The binder covers a loop-rich patch of the SMP-30/Gluconolactonase/LRE-like region domain-containing protein from the Bacteroidota/Chlorobiota group, where exposed tryptophan, tyrosine and leucine side chains lie among charged ones.

Target sequence: MLLADWTGHQILRIDRVSRQVTVMCHNPRFNQPNDICINRKGQIFASDPNWKAGTGRLWRIDPDGKSTLLMDSLGTTNGIAFSPDQKILYVNESLQRLVWAYSIDRHGNLHDKRIFMRFDDYGLDGMKCDTQGNLYITRYDKGTILMVSPDGLVIREIQLKGKKVSNLTFGGVDGKTCYATLQDRKCLETFQVDIAGKVIPRAGRR

Starting binder, a 77-residue minibinder: MNFDDDDEALSPAFIDRQVRLIAAEAKGVDLKAAKAFVAEKKKKIPPDASPAERNQALFEALLELRDKVEKIRKKQS

The predicted pose of the binder on its target:
Amino acid sequence: MLLADWTGHQILRIDRVSRQVTVMCHNPRFNQPNDICINRKGQIFASDPNWKAGTGRLWRIDPDGKSTLLMDSLGTTNGIAFSPDQKILYVNESLQRLVWAYSIDRHGNLHDKRIFMRFDDYGLDGMKCDTQGNLYITRYDKGTILMVSPDGLVIREIQLKGKKVSNLTFGGVDGKTCYATLQDRKCLETFQVDIAGKVIPRAGRR
Amino acid sequence: MNFDDDDEALSPAFIDRQVRLIAAEAKGVDLKAAKAFVAEKKKKIPPDASPAERNQALFEALLELRDKVEKIRKKQS
């Protein structure tokens, strides 16, 4: 399990079995890492907004602990998510109400920055992809989660009971139950989806 | 945005920068009025608000300011 510790300018790893905490990366140039995701190669990507200058950053941390500044001079960077093939990184800027898409090369460098979606209202927070590459975007203060195809087509907008939805994850035995965090209700809300958020391994064929 | 109590406070310089950038998105927006809007929201933050609650309230005030400026900009289109 990976944890951003902005006070110590570091990213921590917690071993779920031994409960040991190790410092994966320390960099005094980190502002306040907000969101992280890890690819299949063990490279960590982190959003890193700046509450003094207002210029957000994106970092890559390689398995050896070396950090690389991927982008600078962004807005209030917040939620990040990989596409299922890990060739696209989605990054939102909450105050600017933008979702960016970046192509990721084989080394973990970002290219081809483009606007994926722009919003005129409410907030943006956590994001996740399903196994077909649809991006689920939490609409903080609106109380919805927006499901968007890889081409930017809005497929579904899921209405929640709370308004301050901050993140989501996929779970359940088939990966088709979404769990959304609601800060205003201090609870989880759930909804069902047709496409799993992870590949469900086939059990034996017999 | 999901703040916790360990996050640094949104600085006056950060807030001032964002107010100026937001106000500039539409023609004829009074910068003094935009600053006053955020200042009035800041005064309404409970004195016992946690650091996370204070940051969240200030960030939401900036989003509300953006909503007001966007309405003005759309009328100019």
């Amino acid at each position: 399990m990976l944890l951003a510790d902005w006070t110590g300018h570091q990213i921590l790893r917690i071993d779920r079995v031994s409960r040991q905490v190790t410092v994966m990366c320390h960099n005094p140039r980190f502002n306040q890492p907000n969101d992280i995701c890890i690819n299949r190669k063990g490279q960590i990507f982190a959003s890193d907004p700046n509450w003094k200058a207002g210029t957000g950053r994106l970092w890559r941390i390689d398995p050896d602990g070396k950090s690389t500044l991927l982008m600078d001079s962004l807005g209030t960077t917040n939620g990040i998510a990989f596409s299922p093939d890990q060739k696209i990184l989605y990054v939102n800027e909450s105050l600017q109400r933008l979702v960016w898409a970046y192509s990721i090369d084989r080394h973990g460098n970002l290219h081809d920055k483009r606007i994926f979606m722009r919003f005129d209202d409410y907030g943006l927070d956590g994001m996740k992809c399903d196994t077909q590459g649809n991006l689920y975007i939490t609409r903080y203060d609106k109380g919805t989660i927006l499901m968007v195809s890889p081409d930017g087509l809005v497929i579904r907008e899921i209405q929640l009971k709370g308004k301050k939805v901050s993140n989501l994850t996929f779970g359940g035995v088939d990966g088709k139950t979404c769990y959304a965090t609601l800060q205003d209700r201090k609870c989880l809300e759930t909804f069902q989806v047709d496409i799993a958020g992870k590949v469900i391994p086939r059990a034996g064929r017999r | 945005m999901n703040f916790d109590d360990d996050d640094e406070a949104l600085s006056p310089a950060f807030i001032d920068r964002q107010v100026r950038l937001i106000a500039a998105e539409a023609k004829g927006v009074d910068l003094k009025a935009a600053k006053a809007f955020v200042a009035e929201k800041k005064k309404k933050i409970p004195p016992d608000a946690s650091p996370a609650e204070r940051n969240q309230a200030l960030f939401e005030a900036l989003l509300e300011l953006r909503d007001k400026v966007e309405k003005i900009r759309k009328k100019q289109s």

All structures and binding effects here are computed predictions, not experimental findings. The binder meets the target through its N-terminal loop and its first and third helices. Each trial makes mutations in the incumbent, the best design so far, beginning with the starting binder.

## Trial 1

Problem: Binder E60 bonds with target Y140 and K164, close to D141, while binder R66 hydrogen-bonds to the target's L95 backbone and touches R97. True or false: E to R at position 60, with R to K at position 66, strengthens predicted binding.

Solution: False; predicted binding gets far weaker, with no reliable pose. Arginine may repel K164, and the shorter lysine may miss the backbone.

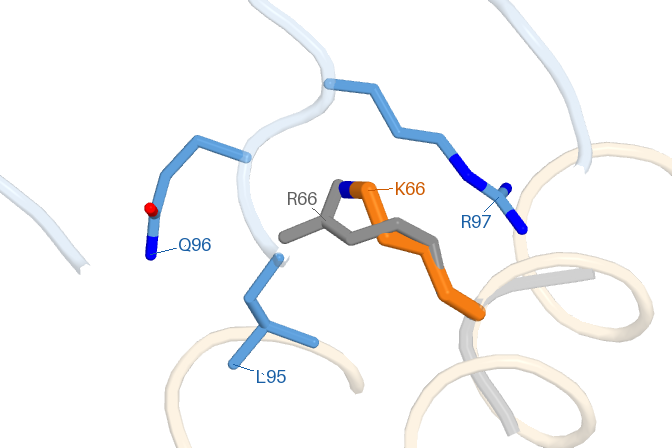
R to K at position 66 near target L95, Q96 and R97, overlaid on the earlier pose, with the old side chain gray, the new orange and target residues blue. These views use one predicted model apiece and draw its polar contacts as dashes; only those that persist from model to model count as bonds in the text.

## Trial 2

Problem: Binder S11 hydrogen-bonds to the target's W51 backbone and touches K52; binder E70 sits near target D120. Do S to Y at position 11 and E to N at position 70 make the modelled binder less effective?

Solution: No, more effective, and this variant becomes the incumbent. Y11 keeps the backbone-to-backbone bond but loses serine's side-chain bond. N70 only grazes R97 and D120, and binder M1 gains contact with target S94. Relieving repulsion from D120 plausibly helps, though neither mutation is tested alone.

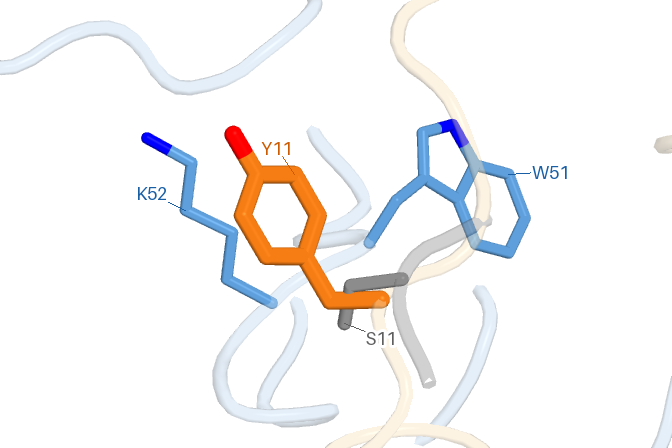
S to Y at position 11, beside target W51 and K52.

## Trial 3

Problem: Binder D6 makes a backbone hydrogen bond to target W6; binder E8 touches W6, bonds to Q32 and forms a salt bridge with K52. With D to H at position 6 and E to D at position 8, is predicted affinity lost?

Solution: Yes, a great deal. H6 rests against W6 without the hydrogen bond. D8 holds Q32 but loses W6 and K52, probably for lack of reach. Binder M1, N2 and D7 also lose contacts.

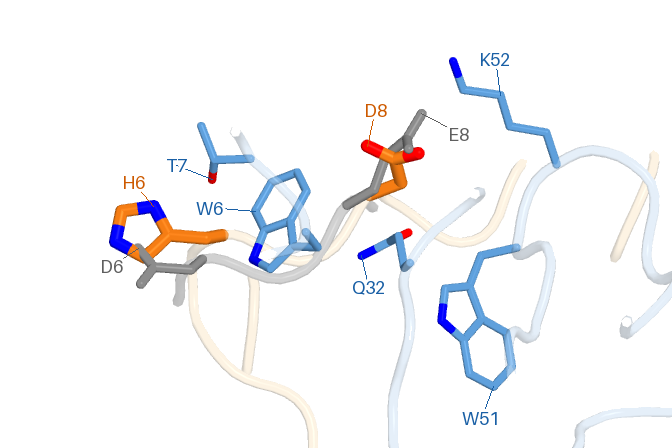
D to H at position 6 and E to D at position 8, with target W6, Q32 and K52.

## Trial 4

Problem: Binder N2 lies against target Q183, and binder A13 grazes target K52. True or false: N to D at position 2, with A to I at position 13, strengthens predicted binding.

Solution: False; it falls sharply, and placement becomes uncertain. Aspartate may be repelled by nearby target D125, or isoleucine may crowd the K52 loop.

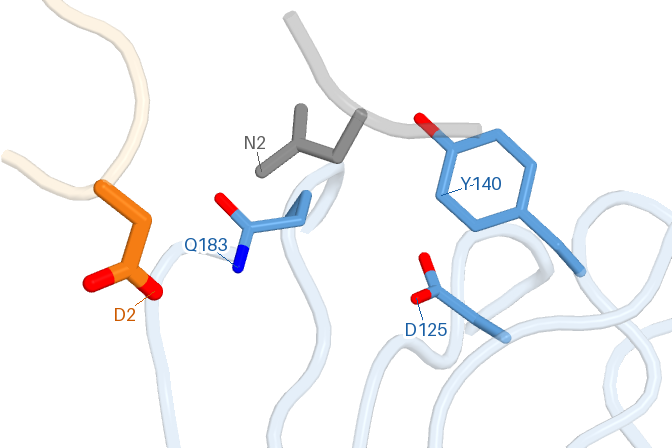
N to D at position 2, overlaid on the earlier pose near target D125, Y140 and Q183.

## Trial 5

Problem: Beside the lightly touching A13, binder R17 hydrogen-bonds to the target's A53 backbone. Do A to V at position 13 and R to M at position 17 make the modelled binder less effective?

Solution: Yes, much less, with no dependable pose. Methionine cannot donate that bond, and branched valine may fit poorly or unsettle the first helix.

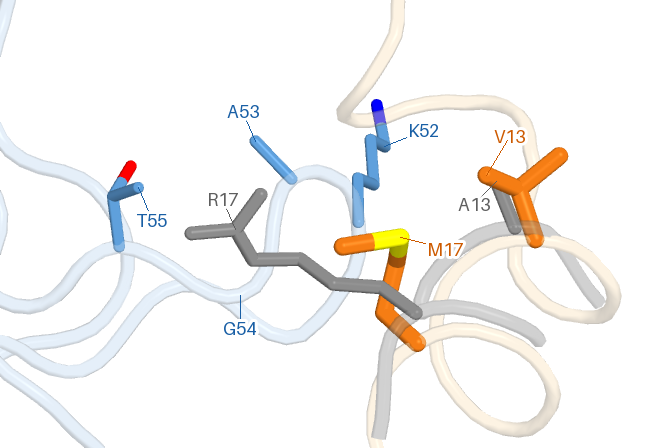
A to V at position 13 and R to M at position 17, overlaid on the earlier pose near target K52 and A53.

## Trial 6

Problem: Binder E8 pairs with target K52, and binder E60 with target K164. With E to D at position 8 and E to Q at position 60, is predicted affinity lost?

Solution: Yes, heavily, and no clear binding arrangement emerges. Shortening one acid and neutralizing the other could undo both salt bridges.

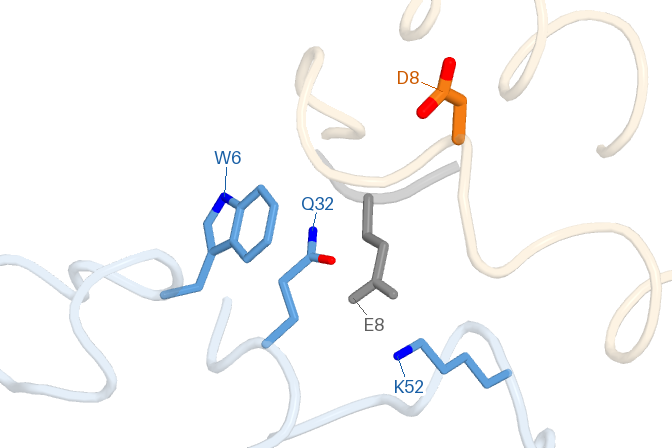
E to D at position 8, overlaid on the earlier pose near target W6, Q32 and K52.

## Trial 7

Problem: Binder D6 bonds through its backbone to target W6, and binder L62 presses against target L95. True or false: D to S at position 6, with L to I at position 62, strengthens predicted binding.

Solution: False; it gets far weaker, and the pose is uncertain. Both changes could preserve these contacts, so the cause is unclear.

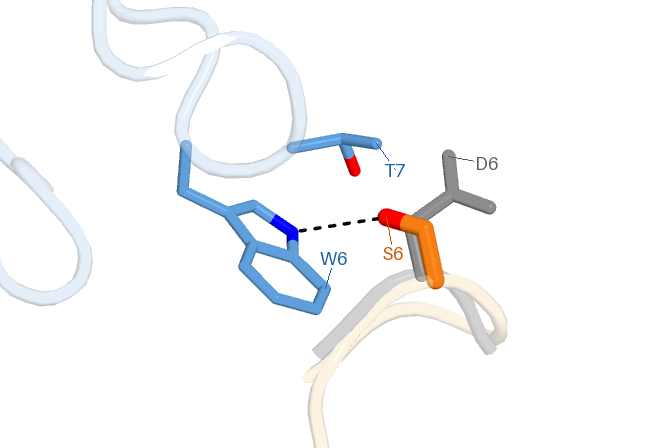
D to S at position 6, near target W6 and T7.

## Trial 8

Problem: Binder Y11 contacts target W51 and K52, while binder Q56 brushes target Y140. Do Y to S at position 11 and Q to E at position 56 make the modelled binder less effective?

Solution: Yes, far less, without a trustworthy pose. Serine is compatible with the starting interface, so suspicion falls on the new negative charge, perhaps too near binder E60 and target D141.

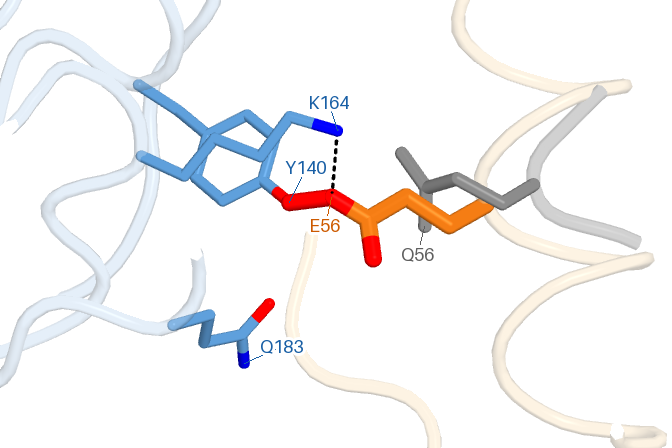
Q to E at position 56, near target Y140, K164 and Q183.

## Trial 9

Problem: Binder E8 contacts target W6, Q32 and K52; binder A9 skims target W51. With E to Q at position 8 and A to K at position 9, is predicted affinity lost?

Solution: Yes, substantially, and the binder cannot be placed reliably. Removing an acid and adding a base may turn attraction to K52 into repulsion.

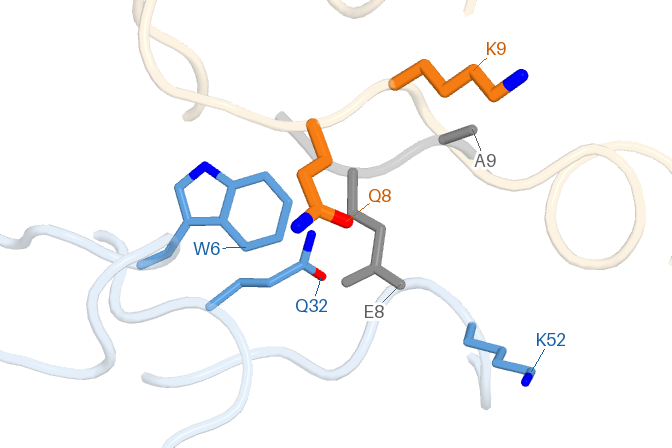
E to Q at position 8 and A to K at position 9, with target W6, Q32 and K52.

## Trial 10

Problem: Binder Y11 sits against target W51 and K52, and binder L63 against target L95. True or false: Y to T at position 11, with L to N at position 63, strengthens predicted binding.

Solution: False; it drops steeply, leaving no convincing pose. Polar asparagine is probably a poor partner for L95, though threonine could also distort the binder's loop.

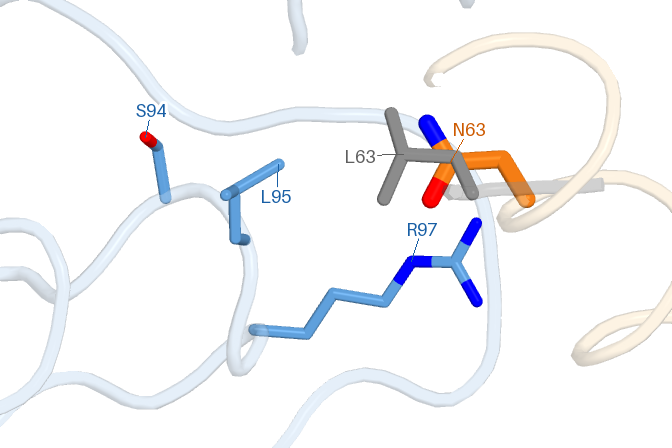
L to N at position 63, near target S94, L95 and R97.

## Trial 11

Problem: Binder F59 nestles against target W51, S94 and L95, and binder D67 forms a salt bridge with target R97. Do F to L at position 59 and D to T at position 67 make the modelled binder less effective?

Solution: Yes, much less, and its position is unresolved. Leucine likely fills less space than the ring, and threonine offers R97 no charge.

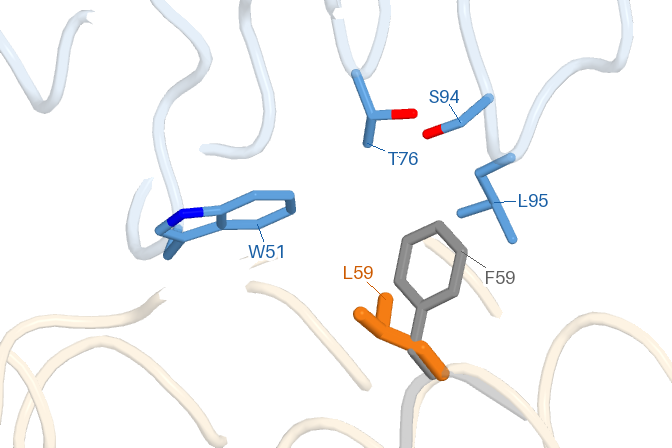
F to L at position 59, overlaid on the earlier pose near target W51, T76, S94 and L95.

## Trial 12

Problem: Binder L63 touches target L95, and binder R73 just reaches target D120. With L to M at position 63 and R to M at position 73, is predicted affinity lost?

Solution: No, it is roughly preserved, and the incumbent stays. M63 contacts L95 and R97, while M73 makes no lasting target contact. Methionine seems to fill leucine's hydrophobic role.

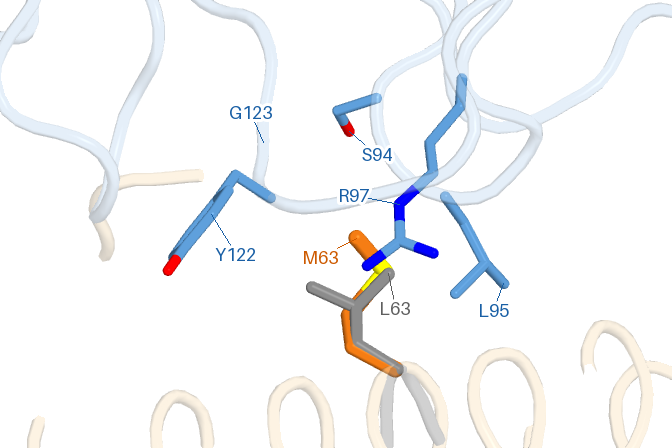
L to M at position 63, near target S94, L95 and R97.

## Trial 13

Problem: Binder A13 and Q56 lightly touch target K52 and Y140, respectively. True or false: A to R at position 13, with Q to F at position 56, strengthens predicted binding.

Solution: False; it gets far weaker, with no credible pose. Either larger side chain may lack room, and arginine may repel K52.

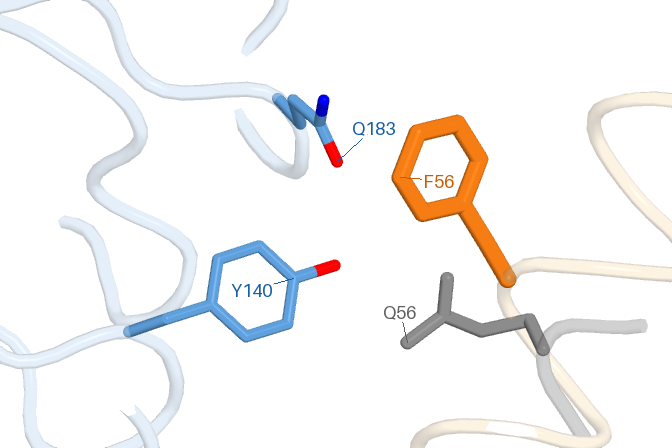
Q to F at position 56, near target Y140 and Q183.

## Trial 14

Problem: Binder N2 touches target Q183, and binder Y11 contacts target W51 and K52. Do N to V at position 2 and Y to S at position 11 make the modelled binder less effective?

Solution: No, far more effective, and this variant becomes the incumbent. V2 contacts both Y140 and Q183, and S11 regains its side-chain bond to the W51 backbone. Binder A13 settles against target A53, while binder F14 loses its K52 backbone bond and G54 contact, and binder R17 its A53 bond. Valine's nonpolar fit against the tyrosine ring and serine's restored bond may both contribute.

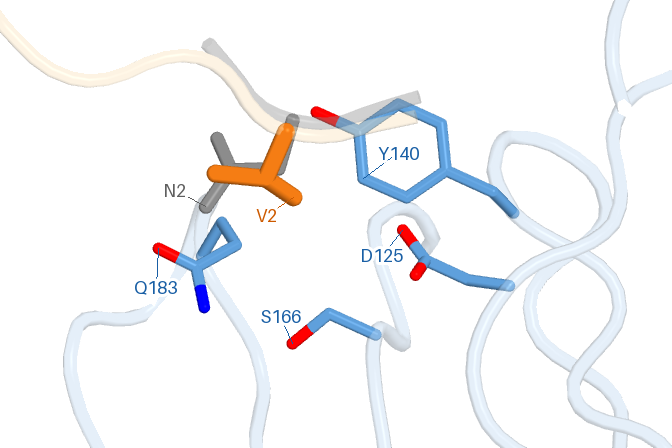
N to V at position 2, near target D125, Y140, S166 and Q183.

## Trial 15

Problem: Binder V2 lies against target Y140 and Q183, and binder D67 pairs with target R97. With V to N at position 2 and D to A at position 67, is predicted affinity lost?

Solution: Yes, much of it, and the pose becomes unreliable. The variant probably gives up both the Y140 contact and the salt bridge.

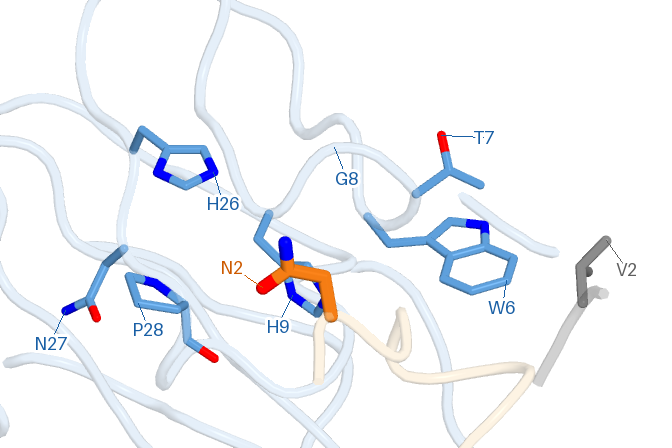
V to N at position 2, overlaid on the earlier pose, with target W6, T7, H26 and N27.

## What the target wants

The best design comes from trial 14. It carries N to V at position 2 and E to N at position 70, and is predicted to bind far better than the start, with a confidently modelled interface.

Final binder: MVFDDDDEALSPAFIDRQVRLIAAEAKGVDLKAAKAFVAEKKKKIPPDASPAERNQALFEALLELRDKVNKIRKKQS

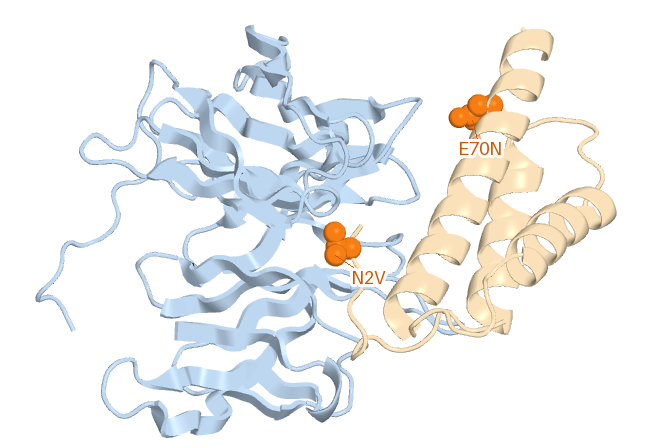
The final complex, with the target pale blue, the binder pale orange and side chains that differ from the start as orange spheres.

Because mutations come in pairs, individual preferences are inferences. The predictions favor hydrophobic cover for target W51 from binder M1, F3, L10, F14 and F59, and for target L95 from binder F59, L62 and L63, with methionine tolerated at position 63. They favor valine at binder position 2 against target Y140, a small alanine at 13, and serine at 11 and arginine at 66 to hydrogen-bond to the target's backbone.

Around this core, they favor binder E8, E60 and D67 opposite target K52, K164 and R97, with binder K74 and a neutral position 70 near target D120. They disfavor shortening E8, removing those three acids, making position 63 polar, enlarging position 13, or placing an acid or a ring at position 56.